# Nanobody variants against a SET domain-containing protein

The target is a SET domain-containing protein from Acidobacteriota.

Target sequence: MIEKRHSRIQGWGVFATEPIPKNRRIVTYAGEKITNKESLKREERYLKRGHIWCFKLNRLYVRDAAVGGNVARYINHSCTPNCYTQVIGDTIWIRAARSIRKGEELTYDYSTDGVGSVRCRCRPGCNVML

Starting nanobody, numbered sequentially rather than by an antibody scheme: EVQLVESGGGLVQPGGSLTLSCAASGFTIGHYWLAWYRQAPGKKRELVAGIHFRGLVAYADSVKGRFTISRDNAKNSVYLQMNSLRAEDTAVYYCAAIRVLKGKVNSPIYWGQGTLVTVSS

Structure prediction before any mutation:
């Protein structure tokens, strides 16, 4: 259904290898379940190297894709994404926001409010910071 | 315990200047996005200026050219130099530290209690 390839957005990306219908559950965002306190320590280290590996699970926990992560960690941000995320229990789903054609790059809104330390490159001239 | 403490607010005439300071304790600011927000009476809190750990800055359009944000990692502090102040700059100014996390970014993770700036015409 999906594969990792070089991205025009940034570094690696994830691409559809077949058509994906709207609302299809594509992949989970895998990673070690850790406390918020532990995540704050790790996030500082990751941001130094320009990475956003951590995904909020709930008020108490975070998924850290640097440890035990899957291909979902390479899905890039877009301000106009074709995917969305949904947390159900302890599972973070990446789902199609619309029909996705074969060969399209998958993207979702990281929801970082553009105030992070990593520059968004979803399109030329984007000034959003992740 | 994490704290952000603002200082330097006060009463100033239009065209005047003030320097706001924000001292952090209980965490190291070095890898956080730091920001100043303001809230005027009856209005929503708005971003005024932000500074990344790598020194990149961003300003609200209404303050560009008049305000300068800076940081001093050795003093664990962030500053806002406000020049050419106008009546519309009257607000409570808040210092904030912002976490970068996928999946939900609720505003700054740490907030100061605020410092009042009054620009009286």
């Amino acid at each position: 259904m999906i594969e990792k390839r070089h991205s025009r957005i940034q570094g690696w990306g994830v691409f559809a290898t077949e058509p994906i219908p709207k609302n299809r559950r594509i992949v989970t965002y895998a990673g070690e379940k850790i406390t918020n306190k532990e995540s704050l320590k790790r996030e500082e280290r990751y941001l130094k190297r320009g990475h956003i590996w951590c995904f909020k699970l709930n008020r108490l926990y975070v998924r850290d894709a640097a440890v035990g992560g899957n291909v979902a960690r390479y899905i890039n941000h877009s301000c106009t994404p074709n995917c969305y995320t949904q947390v159900i229990g302890d599972t973070i789903w990446i789902r199609a926001a619309r029909s996705i054609r074969k060969g399209e790059e998958l993207t979702y809104d990281y929801s970082t409010d553009g105030v992070g330390s990593v520059r968004c490159r979803c399109r030329p001239g984007c000034n959003v910071m992740l | 315990e994490v704290q952000l403490v603002e200082s330097g607010g006060g009463l100033v005439q239009p065209g005047g200047s003030l320097t706001l300071s924000c001292a952090a304790s209980g965490f190291t600011i070095g890898h956080y996005w730091l920001a100043w927000y303001r809230q005027a009476p009856g209005k929503k809190r708005e971003l005024v200026a932000g500074i990344h750990f790598r020194g990149l800055v961003a300003y609200a359009d209404s303050v560009k050219g008049r305000f300068t944000i800076s940081r001093d990692n050795a003093k664990n502090s962030v500053y806002l130099q406000m020049n050419s102040l106008r009546a519309e700059d009257t607000a409570v100014y808040y210092c904030a530290a912002i976490r970068v996390l996928k999946g939900k970014v609720n505003s700054p993770i740490y907030w100061g209690q605020g410092t009042l700036v009054t620009v009286s015409s």

None of these binders has been made or assayed, so every structure and binding effect is a prediction.

## Trial 1: glycine 103 to arginine

Changing glycine 103 to arginine in the binder's CDR3 loop is predicted to impair binding. Gly103 makes a backbone-to-backbone hydrogen bond with target Tyr110, whereas the arginine variant cannot be placed reliably on the target. This close approach may leave little room for a side chain. The starting nanobody remains the working design.

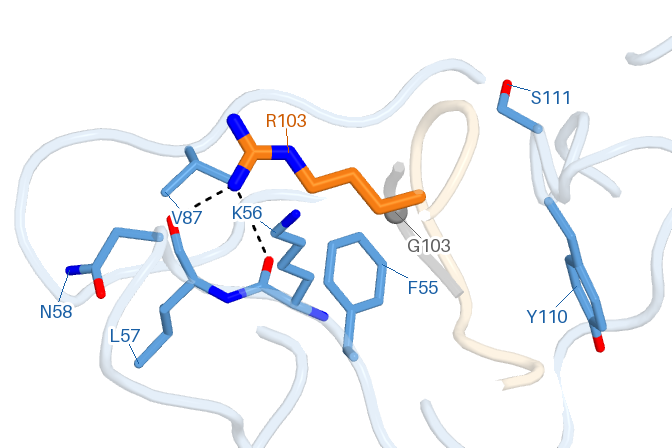
Glycine 103 to arginine, with the old side chain in gray, the new one in orange and target residues, including Lys56, Tyr110 and Ser111, in blue. Only one of the repeated predictions is pictured each time, with dashes for its possible hydrogen bonds; the text counts only contacts that most of the models share.

## Trial 2: serine 107 to tyrosine

With serine 107 to tyrosine, also in CDR3, predicted binding is essentially unchanged. Ser107 has no stable contact, and the larger ring only grazes target Lys56 and Asp113. The position appears peripheral, and serine stays.

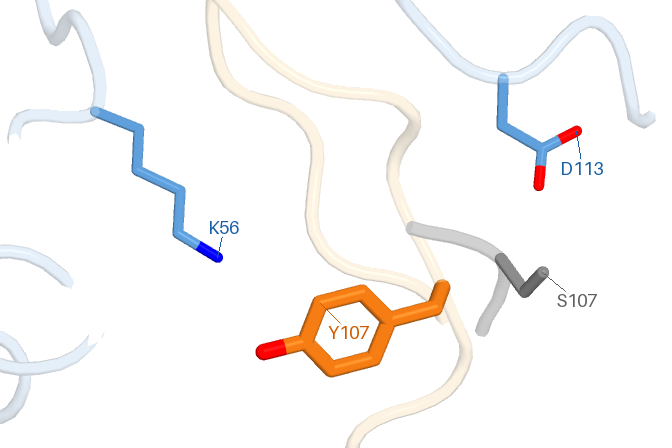
Serine 107 to tyrosine, with target Lys56 and Asp113.

## Trial 3: lysine 104 to aspartate

Changing lysine 104 to aspartate in CDR3 improves predicted binding. The original lysine lies against target Lys56, putting two positive side chains together. Aspartate keeps that contact and adds a salt bridge to Lys56, along with a backbone hydrogen bond to target Ser111. Replacing like charges with opposite ones probably explains the gain.

The binder also shifts: its His31 gains a hydrogen bond to the backbone of target Leu47, while its Trp33 loses contact with target Val115. Asp104 enters the working design.

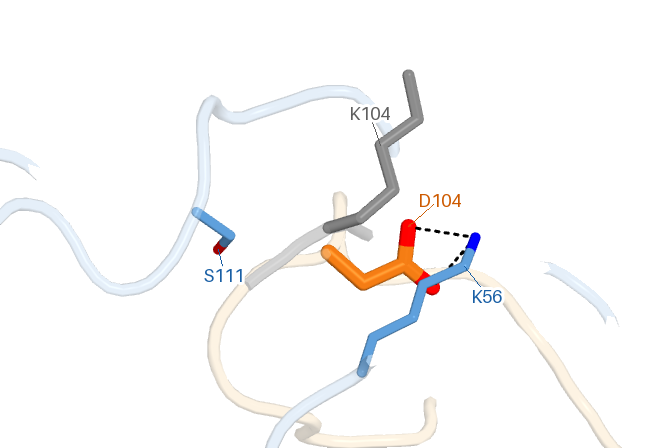
Lysine 104 to aspartate, with target Lys56 and Ser111.

## Trial 4: tryptophan 33 to isoleucine

The CDR1 change of tryptophan 33 to isoleucine ranks about level with the working design. Trp33 rests against target Val118 and Leu130, while isoleucine only just reaches Leu130. Losing that packing at no clear cost suggests that the large ring contributes little overall. The change is not kept.

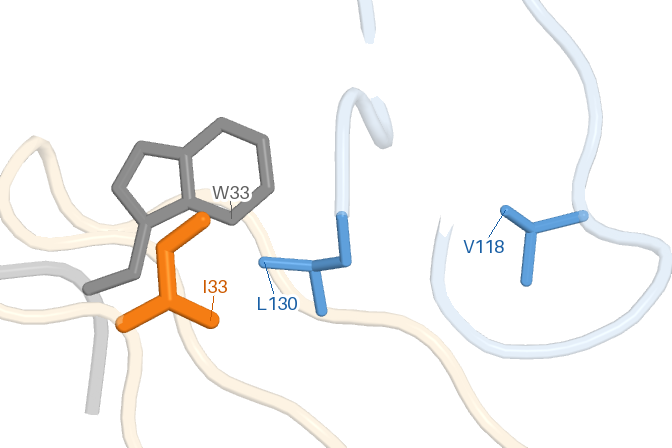
Tryptophan 33 to isoleucine, with target Val118 and Leu130.

## Trial 5: lysine 102 to phenylalanine and glycine 103 to methionine

Together, lysine 102 to phenylalanine and glycine 103 to methionine greatly reduce predicted binding. In CDR3, Lys102 nestles among target Tyr29, Ile52, Phe55 and Tyr110. It hydrogen-bonds to Tyr29 and the backbones of target Ile52 and Arg73, and its own backbone pairs with target Cys54 and Lys56. Gly103 extends the pairing to Tyr110.

The variant has no dependable binding position and is set aside. Phenylalanine cannot supply lysine's side-chain hydrogen bonds, and methionine may crowd the backbone, but this trial cannot separate the two effects.

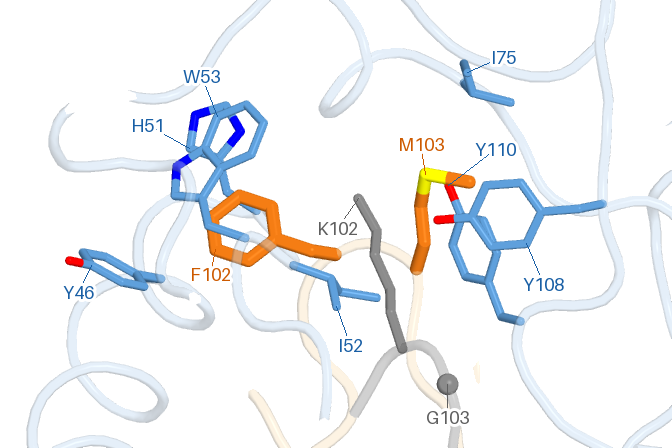
Lysine 102 to phenylalanine and glycine 103 to methionine, overlaid on the earlier design's pose, with target residues including Ile52, Trp53, Tyr108 and Tyr110.

## Trial 6: tyrosine 32 to phenylalanine and leucine 56 to glutamate

Predicted binding is about the same after changing tyrosine 32 to phenylalanine in CDR1 and leucine 56 to glutamate in CDR2. Position 32 loses a faint contact with target Glu44. Position 56 trades packing against target Val118 for contacts with target Arg119 and Met129, including a salt bridge to Arg119 and a hydrogen bond to its backbone.

Meanwhile, binder His31 loses its hydrogen bond and packing with target Leu47. The gains and losses may cancel, and neither change is carried forward.

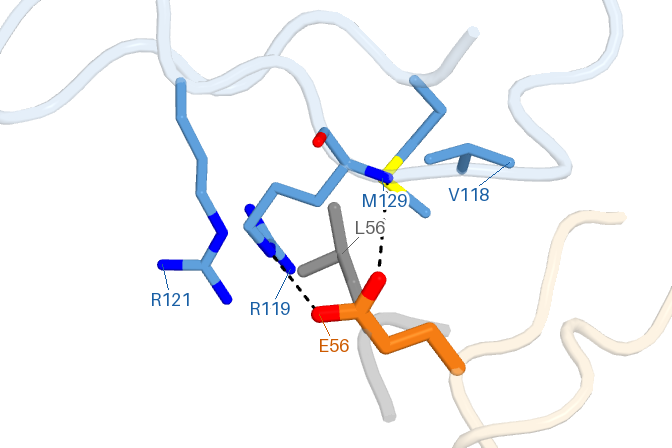
Leucine 56 to glutamate, with target Val118, Arg119, Arg121 and Met129.

## Trial 7: histidine 31 to isoleucine and tryptophan 33 to asparagine

Two CDR1 changes, histidine 31 to isoleucine and tryptophan 33 to asparagine, are predicted to improve binding. His31 contacts Leu47 and Lys48 on a target helix and hydrogen-bonds to the Leu47 backbone. Ile31 gives up that bond and lays a nonpolar side chain against target Glu44 and Leu47. Asn33 replaces the ring's contacts at target Val118 and Leu130 with packing and a hydrogen bond at target Ser117, a suitable partner for a small amide.

Elsewhere, binder Arg99 gains a hydrogen bond to target Ser39, and binder Val100 gains contact with Leu47. Neither change can be credited alone, and both join the working design.

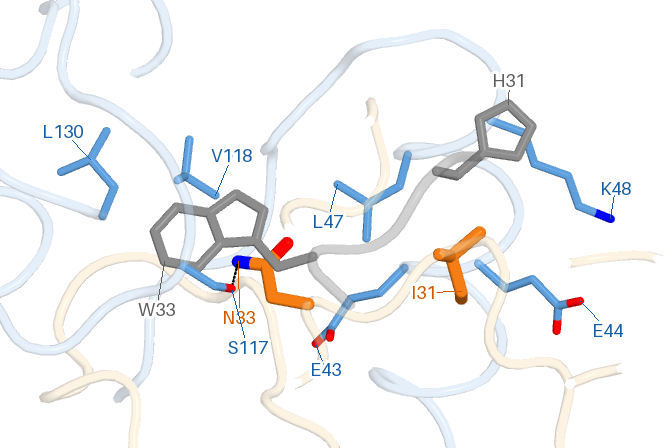
Histidine 31 to isoleucine and tryptophan 33 to asparagine, with target residues including Glu44, Leu47, Ser117 and Val118.

## Trial 8: arginine 99 to lysine

Changing arginine 99 to lysine in CDR3 ranks worse. Both residues contact target Leu40, hydrogen-bond to target Ser39 and form a salt bridge with target Glu43. Lysine, however, lacks arginine's hydrogen bond to target Asn36, and binder Val100 loses contact with target Leu47. Charge alone seems insufficient, perhaps because arginine's branched tip reaches more partners at once. Arg99 stays.

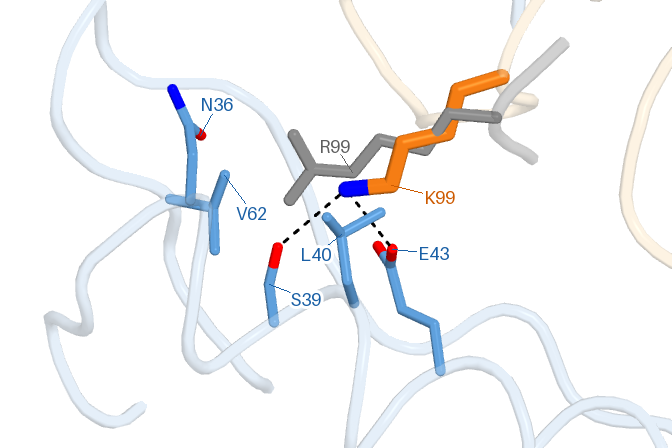
Arginine 99 to lysine, with target Asn36, Ser39, Leu40, Glu43 and Val62.

## Trial 9: valine 105 to aspartate

Predicted binding is greatly improved by valine 105 to aspartate in CDR3. Valine brushes target Ser111, Thr112 and Asp113, aspartate brushes only Ser111, and binder Arg99 loses its hydrogen bond to target Ser39. These contacts do not explain the gain. Longer-range electrostatics or a better loop shape might contribute. The working design takes up Asp105.

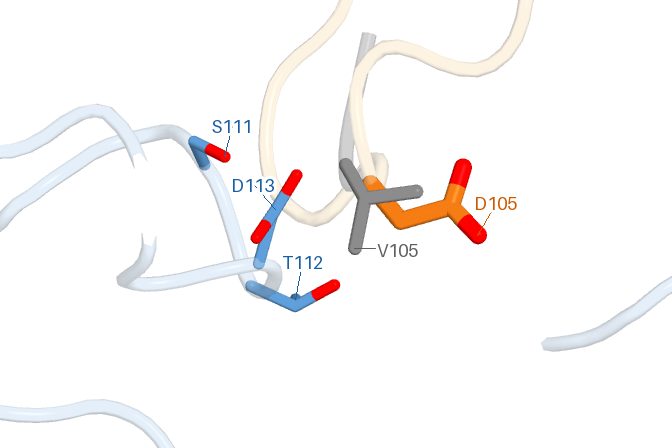
Valine 105 to aspartate, with target Ser111, Thr112 and Asp113.

## Trial 10: arginine 99 to lysine and aspartate 105 to lysine

Combining arginine 99 to lysine with aspartate 105 to lysine ranks far worse. The binder shifts, and position 99 loses its salt bridge with target Glu43. It still touches target Leu40 but hydrogen-bonds to target Ser39 instead of Asn36. Lys105 only skims target Ser111 and Gly114.

Lys99 is already unfavorable alone in trial 8, and reversing the charge at 105 plausibly adds to the cost. Both changes are dropped.

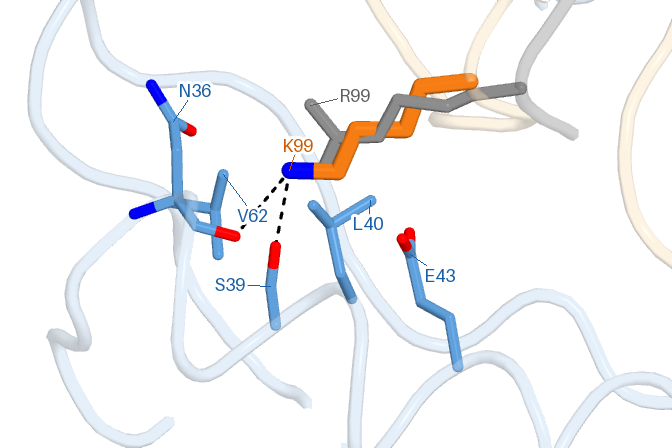
Arginine 99 to lysine, shown with target Asn36, Ser39, Leu40, Glu43 and Val62.

## Trial 11: glycine 103 to glutamate

Changing glycine 103 to glutamate is predicted to impair binding severely. Glu103 keeps the backbone bond to target Tyr110 and adds packing and a salt bridge with target Lys56, plus a backbone hydrogen bond to target Ser111. The binder moves, bringing its Asn33 against target Val115 and letting its Arg99 bond to target Ser39.

The added contacts do not account for the loss. Alongside the arginine and methionine variants, this result suggests that the loop needs glycine's small size or backbone freedom. Gly103 is retained.

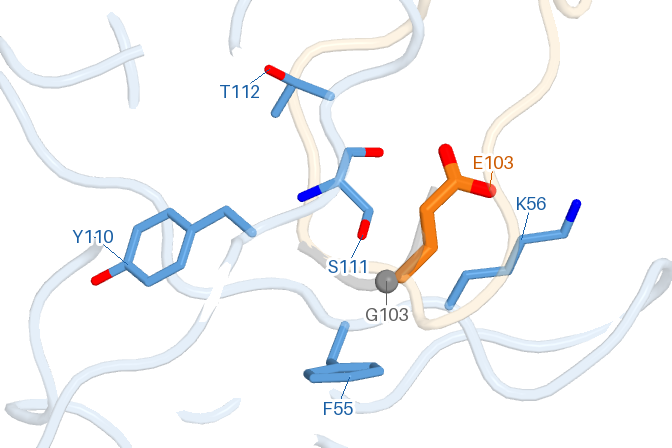
Glycine 103 to glutamate, with target residues including Lys56, Tyr110 and Ser111.

## Trial 12: phenylalanine 53 to tyrosine and arginine 54 to phenylalanine

In CDR2, phenylalanine 53 to tyrosine with arginine 54 to phenylalanine reduces predicted binding. Either ring at 53 lies against target Leu47. Arg54 contacts target Met129 and Leu130 and hydrogen-bonds to the Leu130 backbone, whereas Phe54 finds no lasting partner. Losing arginine is the likelier cause, although the binder also shifts and neither change is tried alone. The working design stays as it is.

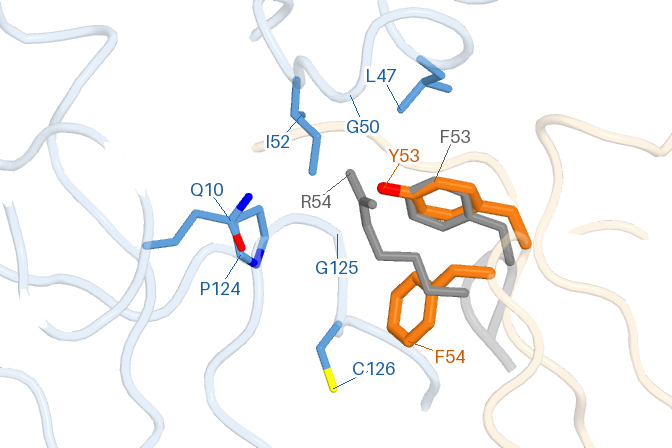
Phenylalanine 53 to tyrosine and arginine 54 to phenylalanine, with target residues including Leu47, Ile52 and Pro124.

## Trial 13: arginine 54 to threonine and lysine 102 to aspartate

The variant with arginine 54 to threonine and lysine 102 to aspartate ranks far worse. Its placement is too uncertain to assign new contacts. It removes both the arginine that reaches target Met129 and Leu130 and the lysine held among target Tyr29, Phe55 and Tyr110. A short, negative aspartate would probably suit neither that aromatic pocket nor its backbone oxygens, though Thr54 may share the blame. Neither change is kept.

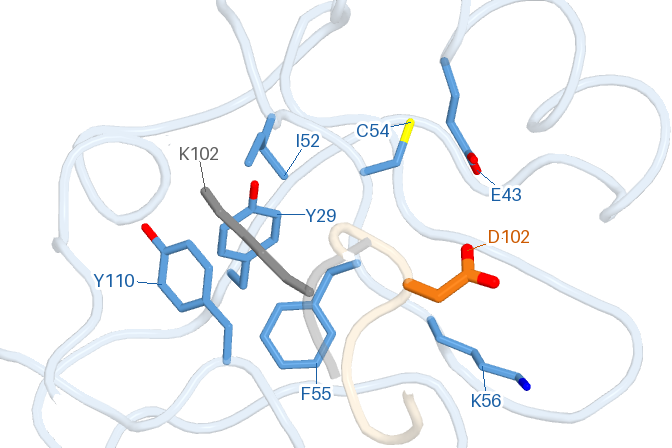
Lysine 102 to aspartate, overlaid on the earlier design's pose, with target residues including Tyr29, Ile52, Phe55 and Tyr110.

## Trial 14: leucine 101 to aspartate and aspartate 105 to lysine

Predicted binding is sharply reduced by leucine 101 to aspartate with aspartate 105 to lysine. In the working design's CDR3, Leu101 lies against the target strand at Cys54 and Lys56, and Asp105 lightly touches target Ser111. The variant yields no trustworthy arrangement on the target. Putting a charge in leucine's packed position is probably costly, but Lys105 also appears in trial 10, so the loss cannot be assigned to position 101 alone. Both changes are discarded.

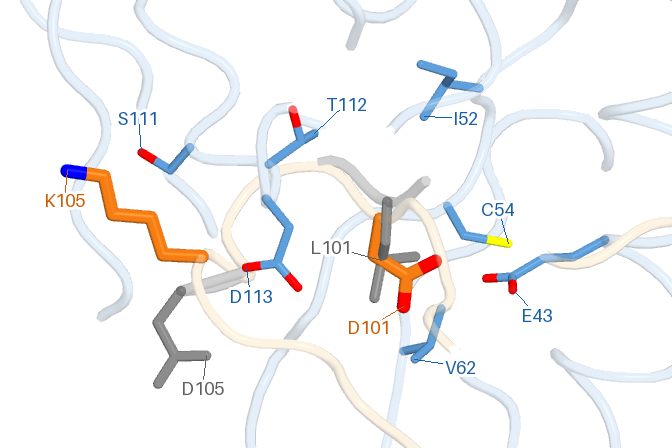
Leucine 101 to aspartate and aspartate 105 to lysine, with target residues including Glu43, Cys54, Val62 and Ser111.

## Trial 15: isoleucine 31 to leucine and leucine 56 to alanine

Changing isoleucine 31 to leucine and leucine 56 to alanine improves predicted binding. Leu31 keeps the contacts with target Glu44 and Leu47 and extends to target Lys48. Leu56 has no persistent contact at this stage, and alanine only grazes target Val118.

Binder Tyr32 now packs against and hydrogen-bonds to Glu44, and binder His52 bonds to the backbone of target Thr112. A better fit along the helix, less bulk in CDR2, or both may let these neighbors settle. Both changes are carried forward.

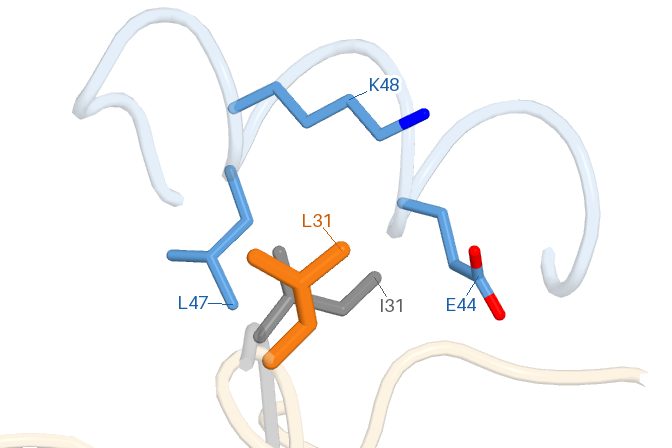
Isoleucine 31 to leucine, with target Glu44, Leu47 and Lys48.

## The resulting design

The trial 15 design is the best overall, with predicted binding far better than the start and a confidently modelled interface. It differs from the start by carrying Leu31, Asn33, Ala56, Asp104 and Asp105.

Final sequence: EVQLVESGGGLVQPGGSLTLSCAASGFTIGLYNLAWYRQAPGKKRELVAGIHFRGAVAYADSVKGRFTISRDNAKNSVYLQMNSLRAEDTAVYYCAAIRVLKGDDNSPIYWGQGTLVTVSS

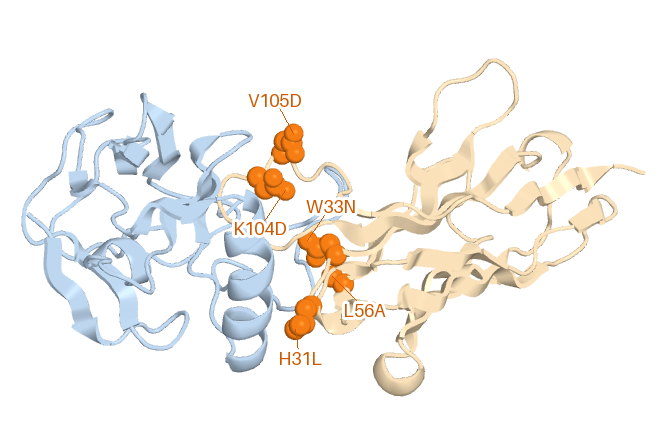
The whole final complex, with the target in pale blue, the binder in pale orange and side chains that differ from the start as orange spheres.

## What this target wants from a binder

The predictions favor an interface centered on CDR3. Arg99 engages target Asn36 and Glu43, while nonpolar Val100 and Leu101 cover target residues including Ile52, Phe55 and Val62. Lys102 brings a long chain and a hydrogen-bonding tip to the aromatic pocket, and Gly103 pairs with the backbone of target Tyr110. Aspartate is favored at 104, opposite target Lys56, and at 105, where the reason remains unclear.

Around this core, the predictions favor Leu31 against the target helix and a small polar Asn33 beside the target loop, although each is supported only as part of a paired change. They also favor keeping Phe53 and Arg54 together. Binder positions 56 and 107 appear more tolerant.

They disfavor a long side chain at 103, lysine at 99 or 104, and the combinations that replace Leu101, Lys102 or Arg54 or put lysine at 105. An added salt bridge is no guarantee of better predicted binding: Asp104 and Glu103 both reach target Lys56, with opposite outcomes.